User: What is the target, and where is its site?

Advisor: It is the putative septation protein SpoVG, from the Terrabacteria group. The site spans several strands, their neighbouring loops and one face of a helix.

User: The target sequence is MEVTDVRLRRVNTEGRMRAIASITFDQEFVVHDVRVIDGNNGLFVAMPSKRTPDGEFRDIAHPINSGTRGKIQEAVLEAYQKAEAPQQMEYEGAGAS

The starting design, an 86-residue minibinder, is SRAKEFVEFLFRFFDASQRRAIKEFAREVRRRGVRSKSEALSLAISILEKYFGSPKMARRFARFLIENIPSDEELREFVELVLRKQ

The predicted pose of the binder on its target:
């Protein structure tokens, strides 16, 4: 299973989220809502999650081995470096809801 | 609180396997009676390697967690808040 395309939009939020990406595998399958997170000592890639009725979060899609997680991370972070200037976001106070 | 905001951030933005790793870390800190950030860092590196399979990435995440906990006292608060998460 190979990453064949990454479509990434850099975002400019107050939090630590720096980008949202979609990953295409083998030119046949796409996963949306992959997140790039700023950890100050480097960037992290998080797979998309969905809130379940019990208030927990579960991954919608995720790698099941470290090799595939590494491929995804490398591809997404490479796309991040090539991406245009961040999209401006005016969202605040998300923790209040 | 400082720890509460950080825990909310972690559980809102990181994926489920990363959140499970954080929970396992918190359980082990509590179970072992770890009280210092330096000992907690070593423990976090050990636990996160099982989840990432990459020692380099596990160390980066462990450092990220510990560096966002300002003191040994806030380590205890962080652990308690994490363990209250469902």
């Amino acid at each position: 299973m190979e990453v064949t395309d990454v479509r990434l939009r850099r975002v400019n939020t107050e939090g630590r989220m720096r980008a949202i990406a979609s990953i295409t595998f083998d030119q046949e399958f796409v996963v949306h809502d992959v997140r790039v997170i700023d950890g100050n000592n480097g960037l992290f890639v998080a797979m998309p999650s969905k809130r379940t009725p019990d208030g927990e979060f579960r991954d919608i899609a995720h790698p099941i081995n470290s090799g595939t997680r590494g491929k995804i991370q490398e591809a997404v972070l490479e796309a991040y470096q090539k991406a245009e200037a961040p999209q401006q976001m005016e969202y605040e106070g998300a923790g209040a809801s | 609180s400082r720890a509460k905001e950080f825990v909310e951030f972690l559980f809102r933005f990181f994926d489920a396997s990363q959140r499970r790793a954080i929970k396992e870390f918190a359980r082990e800190v509590r179970r072992r009676g770890v009280r210092s950030k330096s000992e907690a860092l070593s423990l976090a590196i050990s636990i996160l390697e099982k989840y990432f399979g990459s020692p380099k990435m596990a160390r980066r995440f462990a450092r990220f967690l510990i560096e966002n906990i300002p003191s040994d006292e806030e380590l205890r608060e962080f652990v308690e808040l994490v363990l209250r998460k469902q």

How should I read the results?

Advisor: All structures and binding effects here are computed, not measured. Each round is compared with the baseline, the best design so far.

User: Round 1 changes the binder's F to V at position 61. What happens?

Advisor: The variant is predicted to bind much more weakly. In helix 4, F61 rests against target F44. With valine there is no reliable pose, perhaps because it is too short to reach that ring.

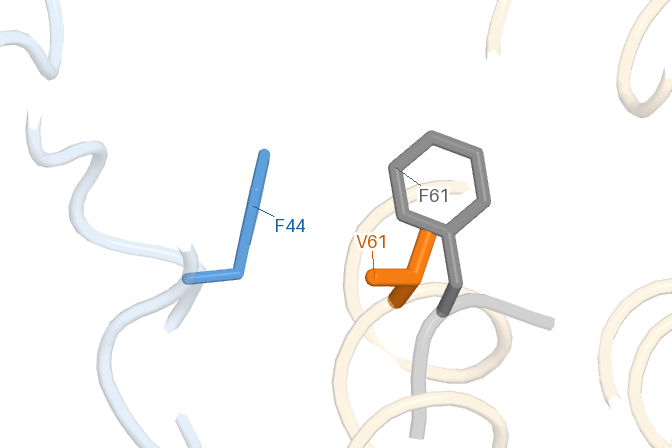
F to V at position 61 near target F44, with the old side chain gray, the new one orange and target residues blue. These views use one predicted model apiece and draw its polar contacts as dashes; only those that persist from model to model count as bonds in the text.

User: And R to Y at position 12?

Advisor: This is predicted to diminish binding. In helix 1, R12 has no stable target partner, whereas tyrosine meets target F57. That added contact does not explain the loss.

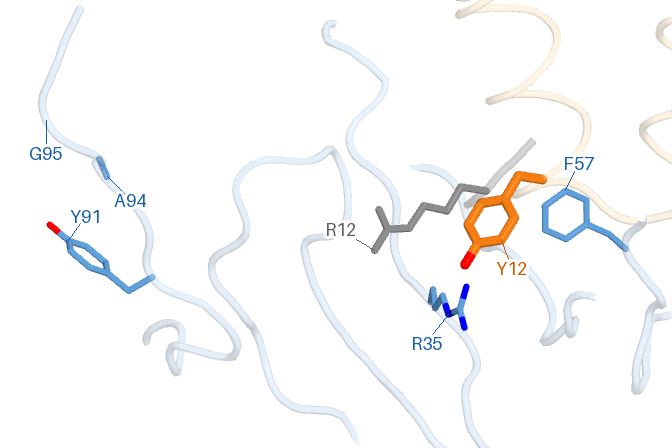
R to Y at position 12, with target R35, F57 and Y91.

User: What about M to R at position 57?

Advisor: It is predicted to diminish binding sharply, leaving no dependable pose. The methionine, in helix 4, lies against target F44 and Q73, and a charged group probably suits that partly nonpolar spot poorly.

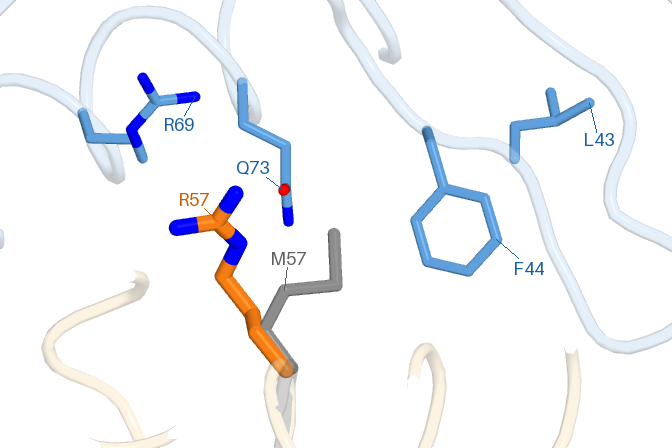
M to R at position 57, overlaid on the earlier pose, with target L43, F44, R69 and Q73.

User: Next is Q to F at position 18.

Advisor: The design is predicted to bind more weakly. In helix 2, Q18 hydrogen-bonds to the backbone of target V45. Phenylalanine cannot, and leans on target R69 instead. Nearby contacts shift too, with binder F14 leaving target I37. The polar link seems worth more than the added bulk.

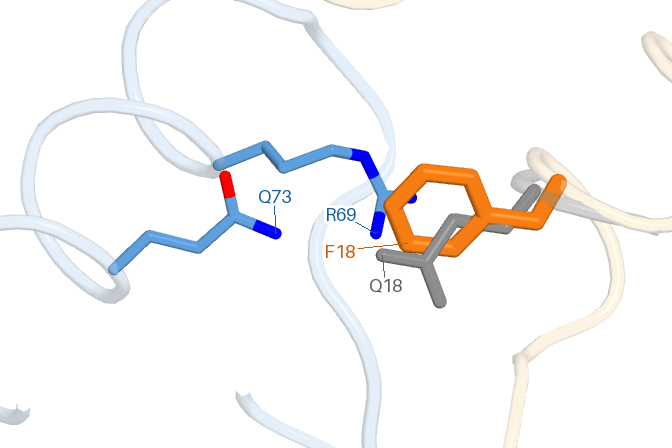
Q to F at position 18, the old binder overlaid on the new pose, with target R69 and Q73.

User: How does K to P at position 85 fare?

Advisor: Predicted binding is essentially unchanged, so the starting design remains the baseline. Neither residue engages the target from this terminal loop. Binder Q86 loses its contact with target E56, apparently at little cost.

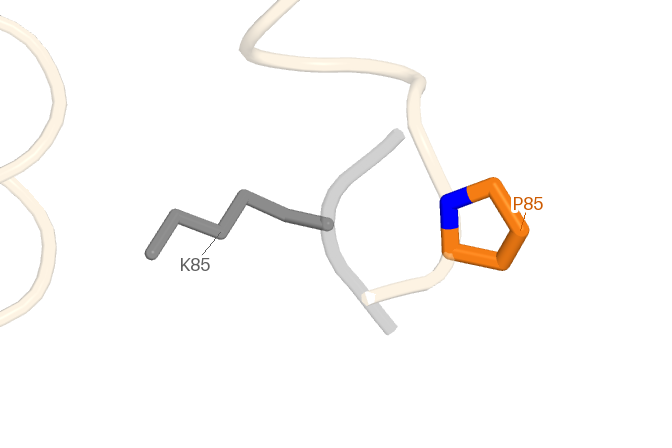
K to P at position 85, the old binder overlaid on the new pose, with no target residue close enough to draw.

User: What does F to M at position 64 do?

Advisor: It is predicted to boost binding, and becomes the baseline. Both side chains reach from helix 4 to target G39 and F44, but flexible methionine may fit more comfortably. Binder N68 gains a hydrogen bond to target N40 while some other contacts lapse, so the cause is uncertain.

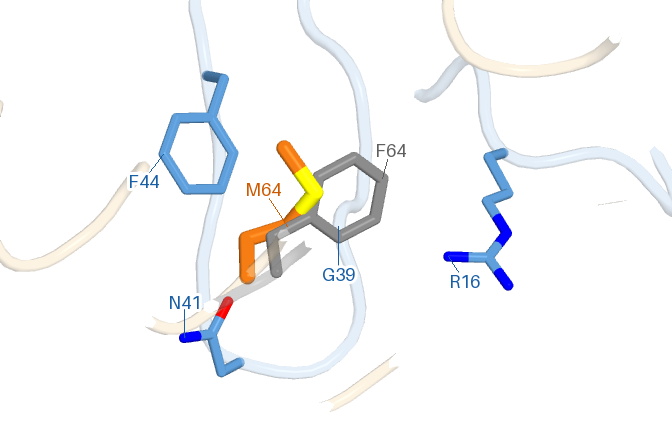
F to M at position 64, with target R16, G39, N41 and F44.

User: Round 7 pairs F to Q at position 14 with E to Q at position 67.

Advisor: The pair is predicted to bind far more weakly, with no trustworthy pose. Loop residue F14 covers target I37 and F44, while E67 in helix 4 only grazes target N41. Losing the nonpolar ring is the likelier cause, though neither edit is tested alone.

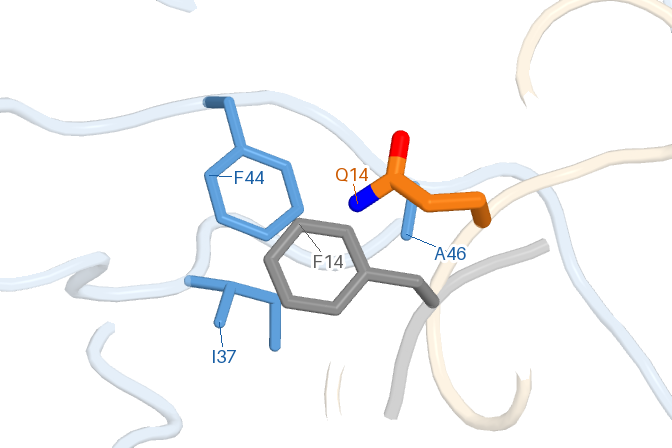
F to Q at position 14, with target I37, F44 and A46.

User: And S to T at position 17?

Advisor: This variant is predicted to bind more tightly and is carried forward. In helix 2, serine merely brushes target D59 and R69. Threonine rests against that arginine and hydrogen-bonds through its backbone to the aspartate. Its extra methyl group plausibly fills a small gap.

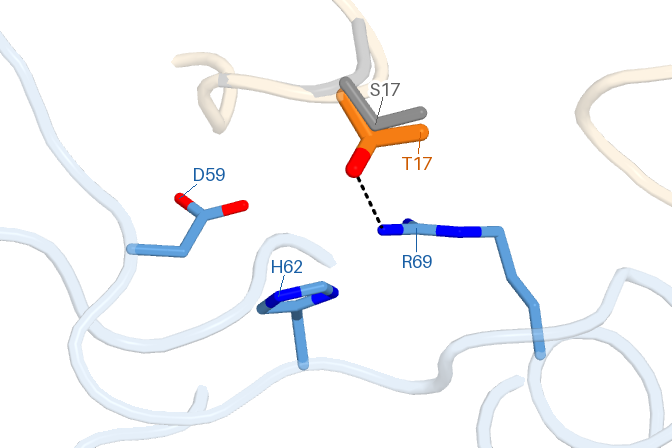
S to T at position 17, with target D59, H62 and R69.

User: What about I to L at position 69?

Advisor: Predicted binding stays about level, and the edit is not kept. Neither of these similar side chains makes lasting target contact from this loop.

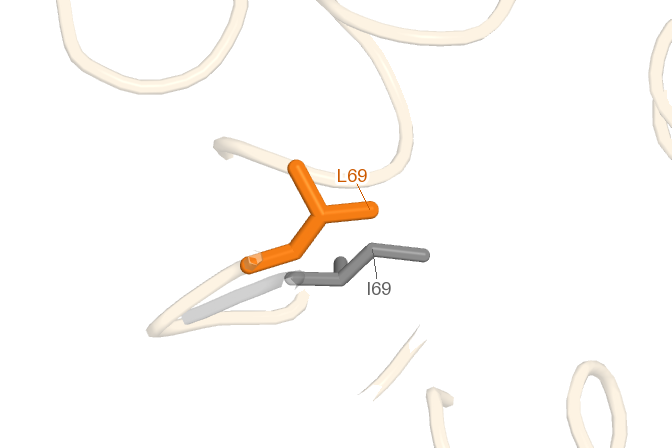
I to L at position 69, with no target residue close enough to draw.

User: Round 10 combines F to P at position 9 and D to N at position 15.

Advisor: Together they are predicted to diminish binding greatly, and no convincing pose emerges. F9 lies against target R16 and I37, and proline could both remove that cover and distort helix 1. Loop residue D15 hydrogen-bonds to the target M47 backbone and forms a salt bridge with target R69, which neutral asparagine cannot make. Either edit could be responsible.

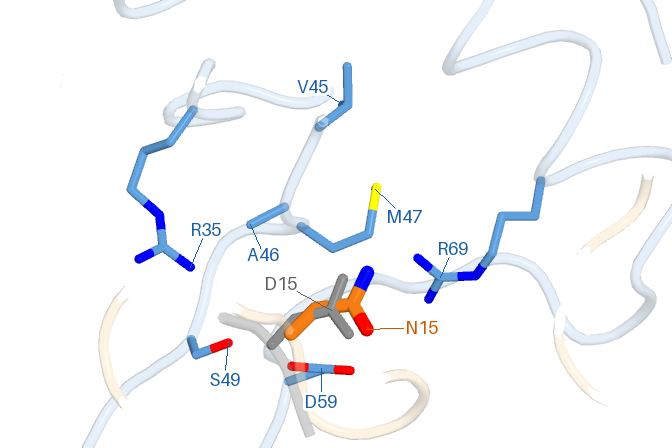
D to N at position 15, overlaid on the earlier pose, with target residues including M47, D59 and R69.

User: How about E to H at position 67?

Advisor: Predicted binding hardly moves, so the baseline stays. Glutamate hydrogen-bonds to target N41 in this baseline, and histidine simply sits against it, suggesting that bond is dispensable.

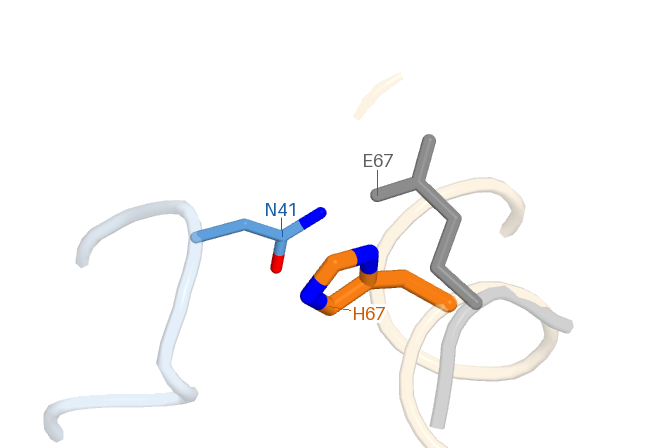
E to H at position 67, with target N41.

User: Now D to F at position 15, with E to Q at position 67?

Advisor: This design is predicted to bind much more weakly and has no reliable pose. Phenylalanine can supply neither the salt bridge to target R69 nor the side-chain bond to the target M47 backbone. Since position 67 tolerates histidine, suspicion falls on position 15, although the glutamine appears in both rounds 7 and 12 and cannot be cleared.

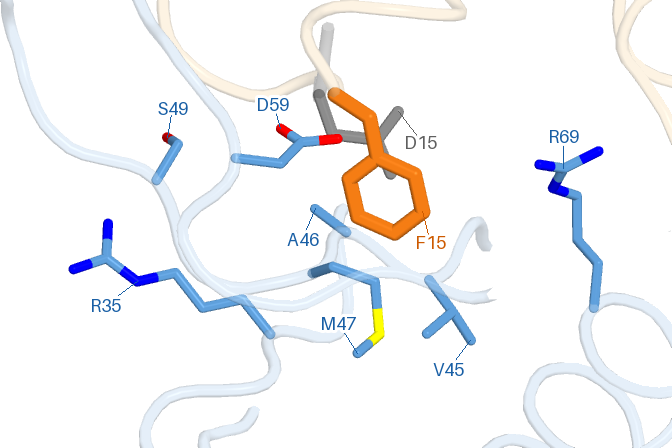
D to F at position 15, overlaid on the earlier pose, with target residues including A46, M47 and R69.

User: What of F to L at position 14 and R to L at position 19?

Advisor: They are predicted to diminish binding severely. L14 still touches target F44 but misses I37, while L19 in helix 2 scarcely reaches target F57, where arginine lay against it. Binder F13 also loses its backbone bond to target R35. Both leucines may be too short, but their effects cannot be separated.

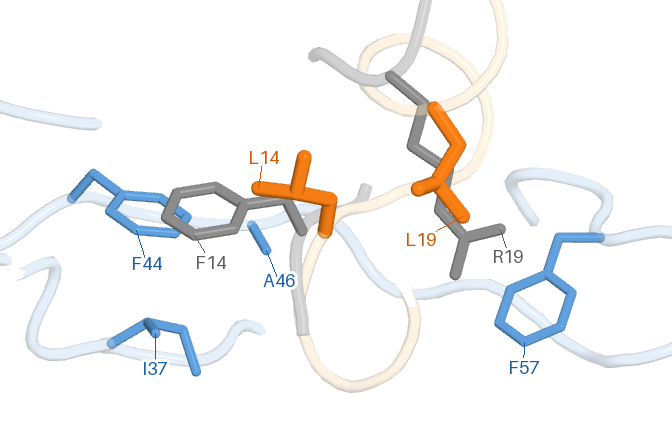
F to L at position 14 and R to L at position 19, with target I37, F44, A46 and F57.

User: Round 14 is F to Y at position 9.

Advisor: It is predicted to bind far more weakly. Tyrosine keeps target R16 and adds a hydrogen bond to the target D38 backbone, but loses I37. Accommodating the hydroxyl may pull the ring off that nonpolar partner.

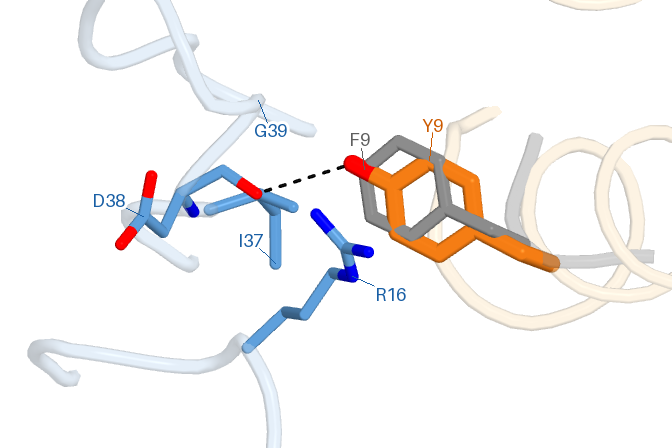
F to Y at position 9, with target R16, I37, D38 and G39.

User: And R to F at position 60?

Advisor: The edit is predicted to diminish binding. From helix 4, arginine touches target F44 and hydrogen-bonds to the target L43 backbone. Phenylalanine spreads along target N41 through F44 without that bond, and binder F14 loses target I37. Broader contact apparently fails to compensate.

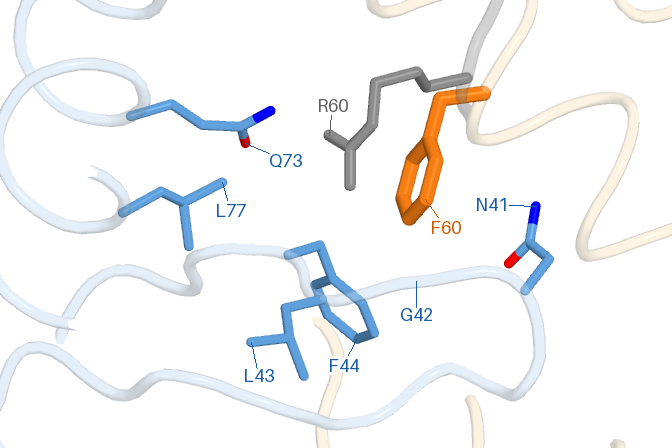
R to F at position 60, with target N41, G42, L43 and F44.

User: Next come A to G at position 16 and F to M at position 52.

Advisor: The pair is predicted to bind more tightly and becomes the baseline. In helix 2, glycine retains alanine's backbone bond to target D59. In helix 3, position 52 trades contact with target R69 for a bond from its backbone to target Q73, and binder R60 gains a backbone bond to target N41. Reduced bulk may let the binder settle better, but neither edit can be credited alone.

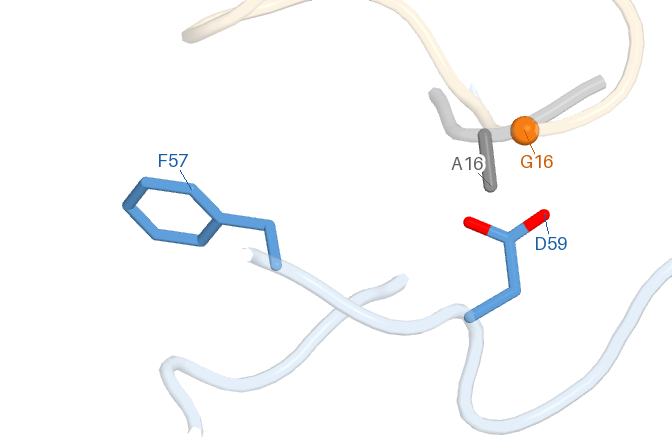
A to G at position 16, with target F57 and D59.

User: What about G to Y at position 53 with R to Y at position 60?

Advisor: They are predicted to diminish binding drastically, leaving no credible pose. Loop residue G53 bonds through its backbone to target S66, where a ring might not fit. Tyrosine at 60 removes the arginine that bonds to the target L43 backbone. Either or both may matter.

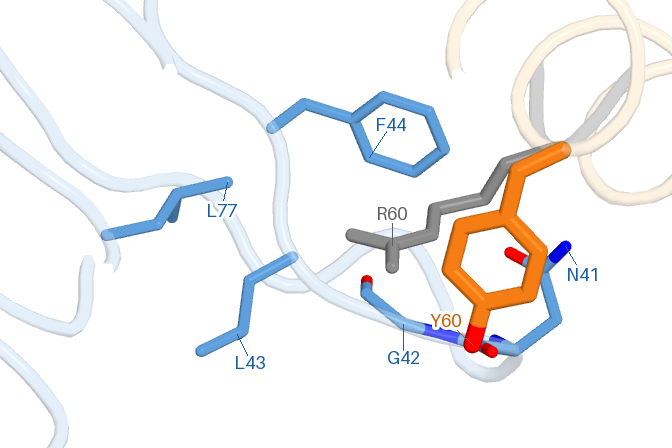
R to Y at position 60, overlaid on the earlier pose, with target N41, G42, L43, F44 and L77.

User: Which design comes out best overall?

Advisor: The round 16 design, carrying A to G at position 16, S to T at position 17, F to M at position 52 and F to M at position 64. It has a confidently modelled interface and is predicted to bind much more tightly than the start.

Its sequence is SRAKEFVEFLFRFFDGTQRRAIKEFAREVRRRGVRSKSEALSLAISILEKYMGSPKMARRFARMLIENIPSDEELREFVELVLRKQ

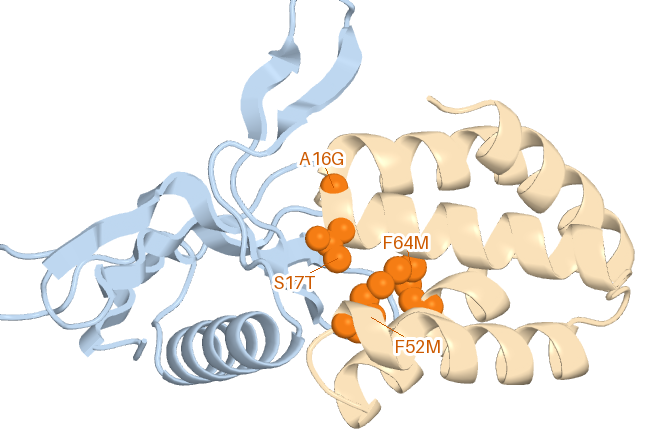
The final complex, target pale blue and binder pale orange, with side chains that differ from the start as orange spheres.

User: So what does this target want from a binder?

Advisor: The predictions favor nonpolar cover over target I37 and F44: phenylalanine at binder positions 9, 14 and 61, and methionine at 57 and 64. Around that patch, they favor polar side chains that reach the target's backbone, namely D15, Q18 and R60, with D15 also pairing with target R69. Threonine suits binder position 17, while G16 and M52 are supported only as a pair.

They disfavor shortening those phenylalanines, adding a hydroxyl at 9 or a charge at 57, and replacing the polar anchors with aromatic rings. Binder positions 67, 69 and 85 look tolerant of the few substitutions tested singly. Above all, a new contact seems to be poor compensation for disturbing the cover over the target's nonpolar patch or the bonds to its backbone.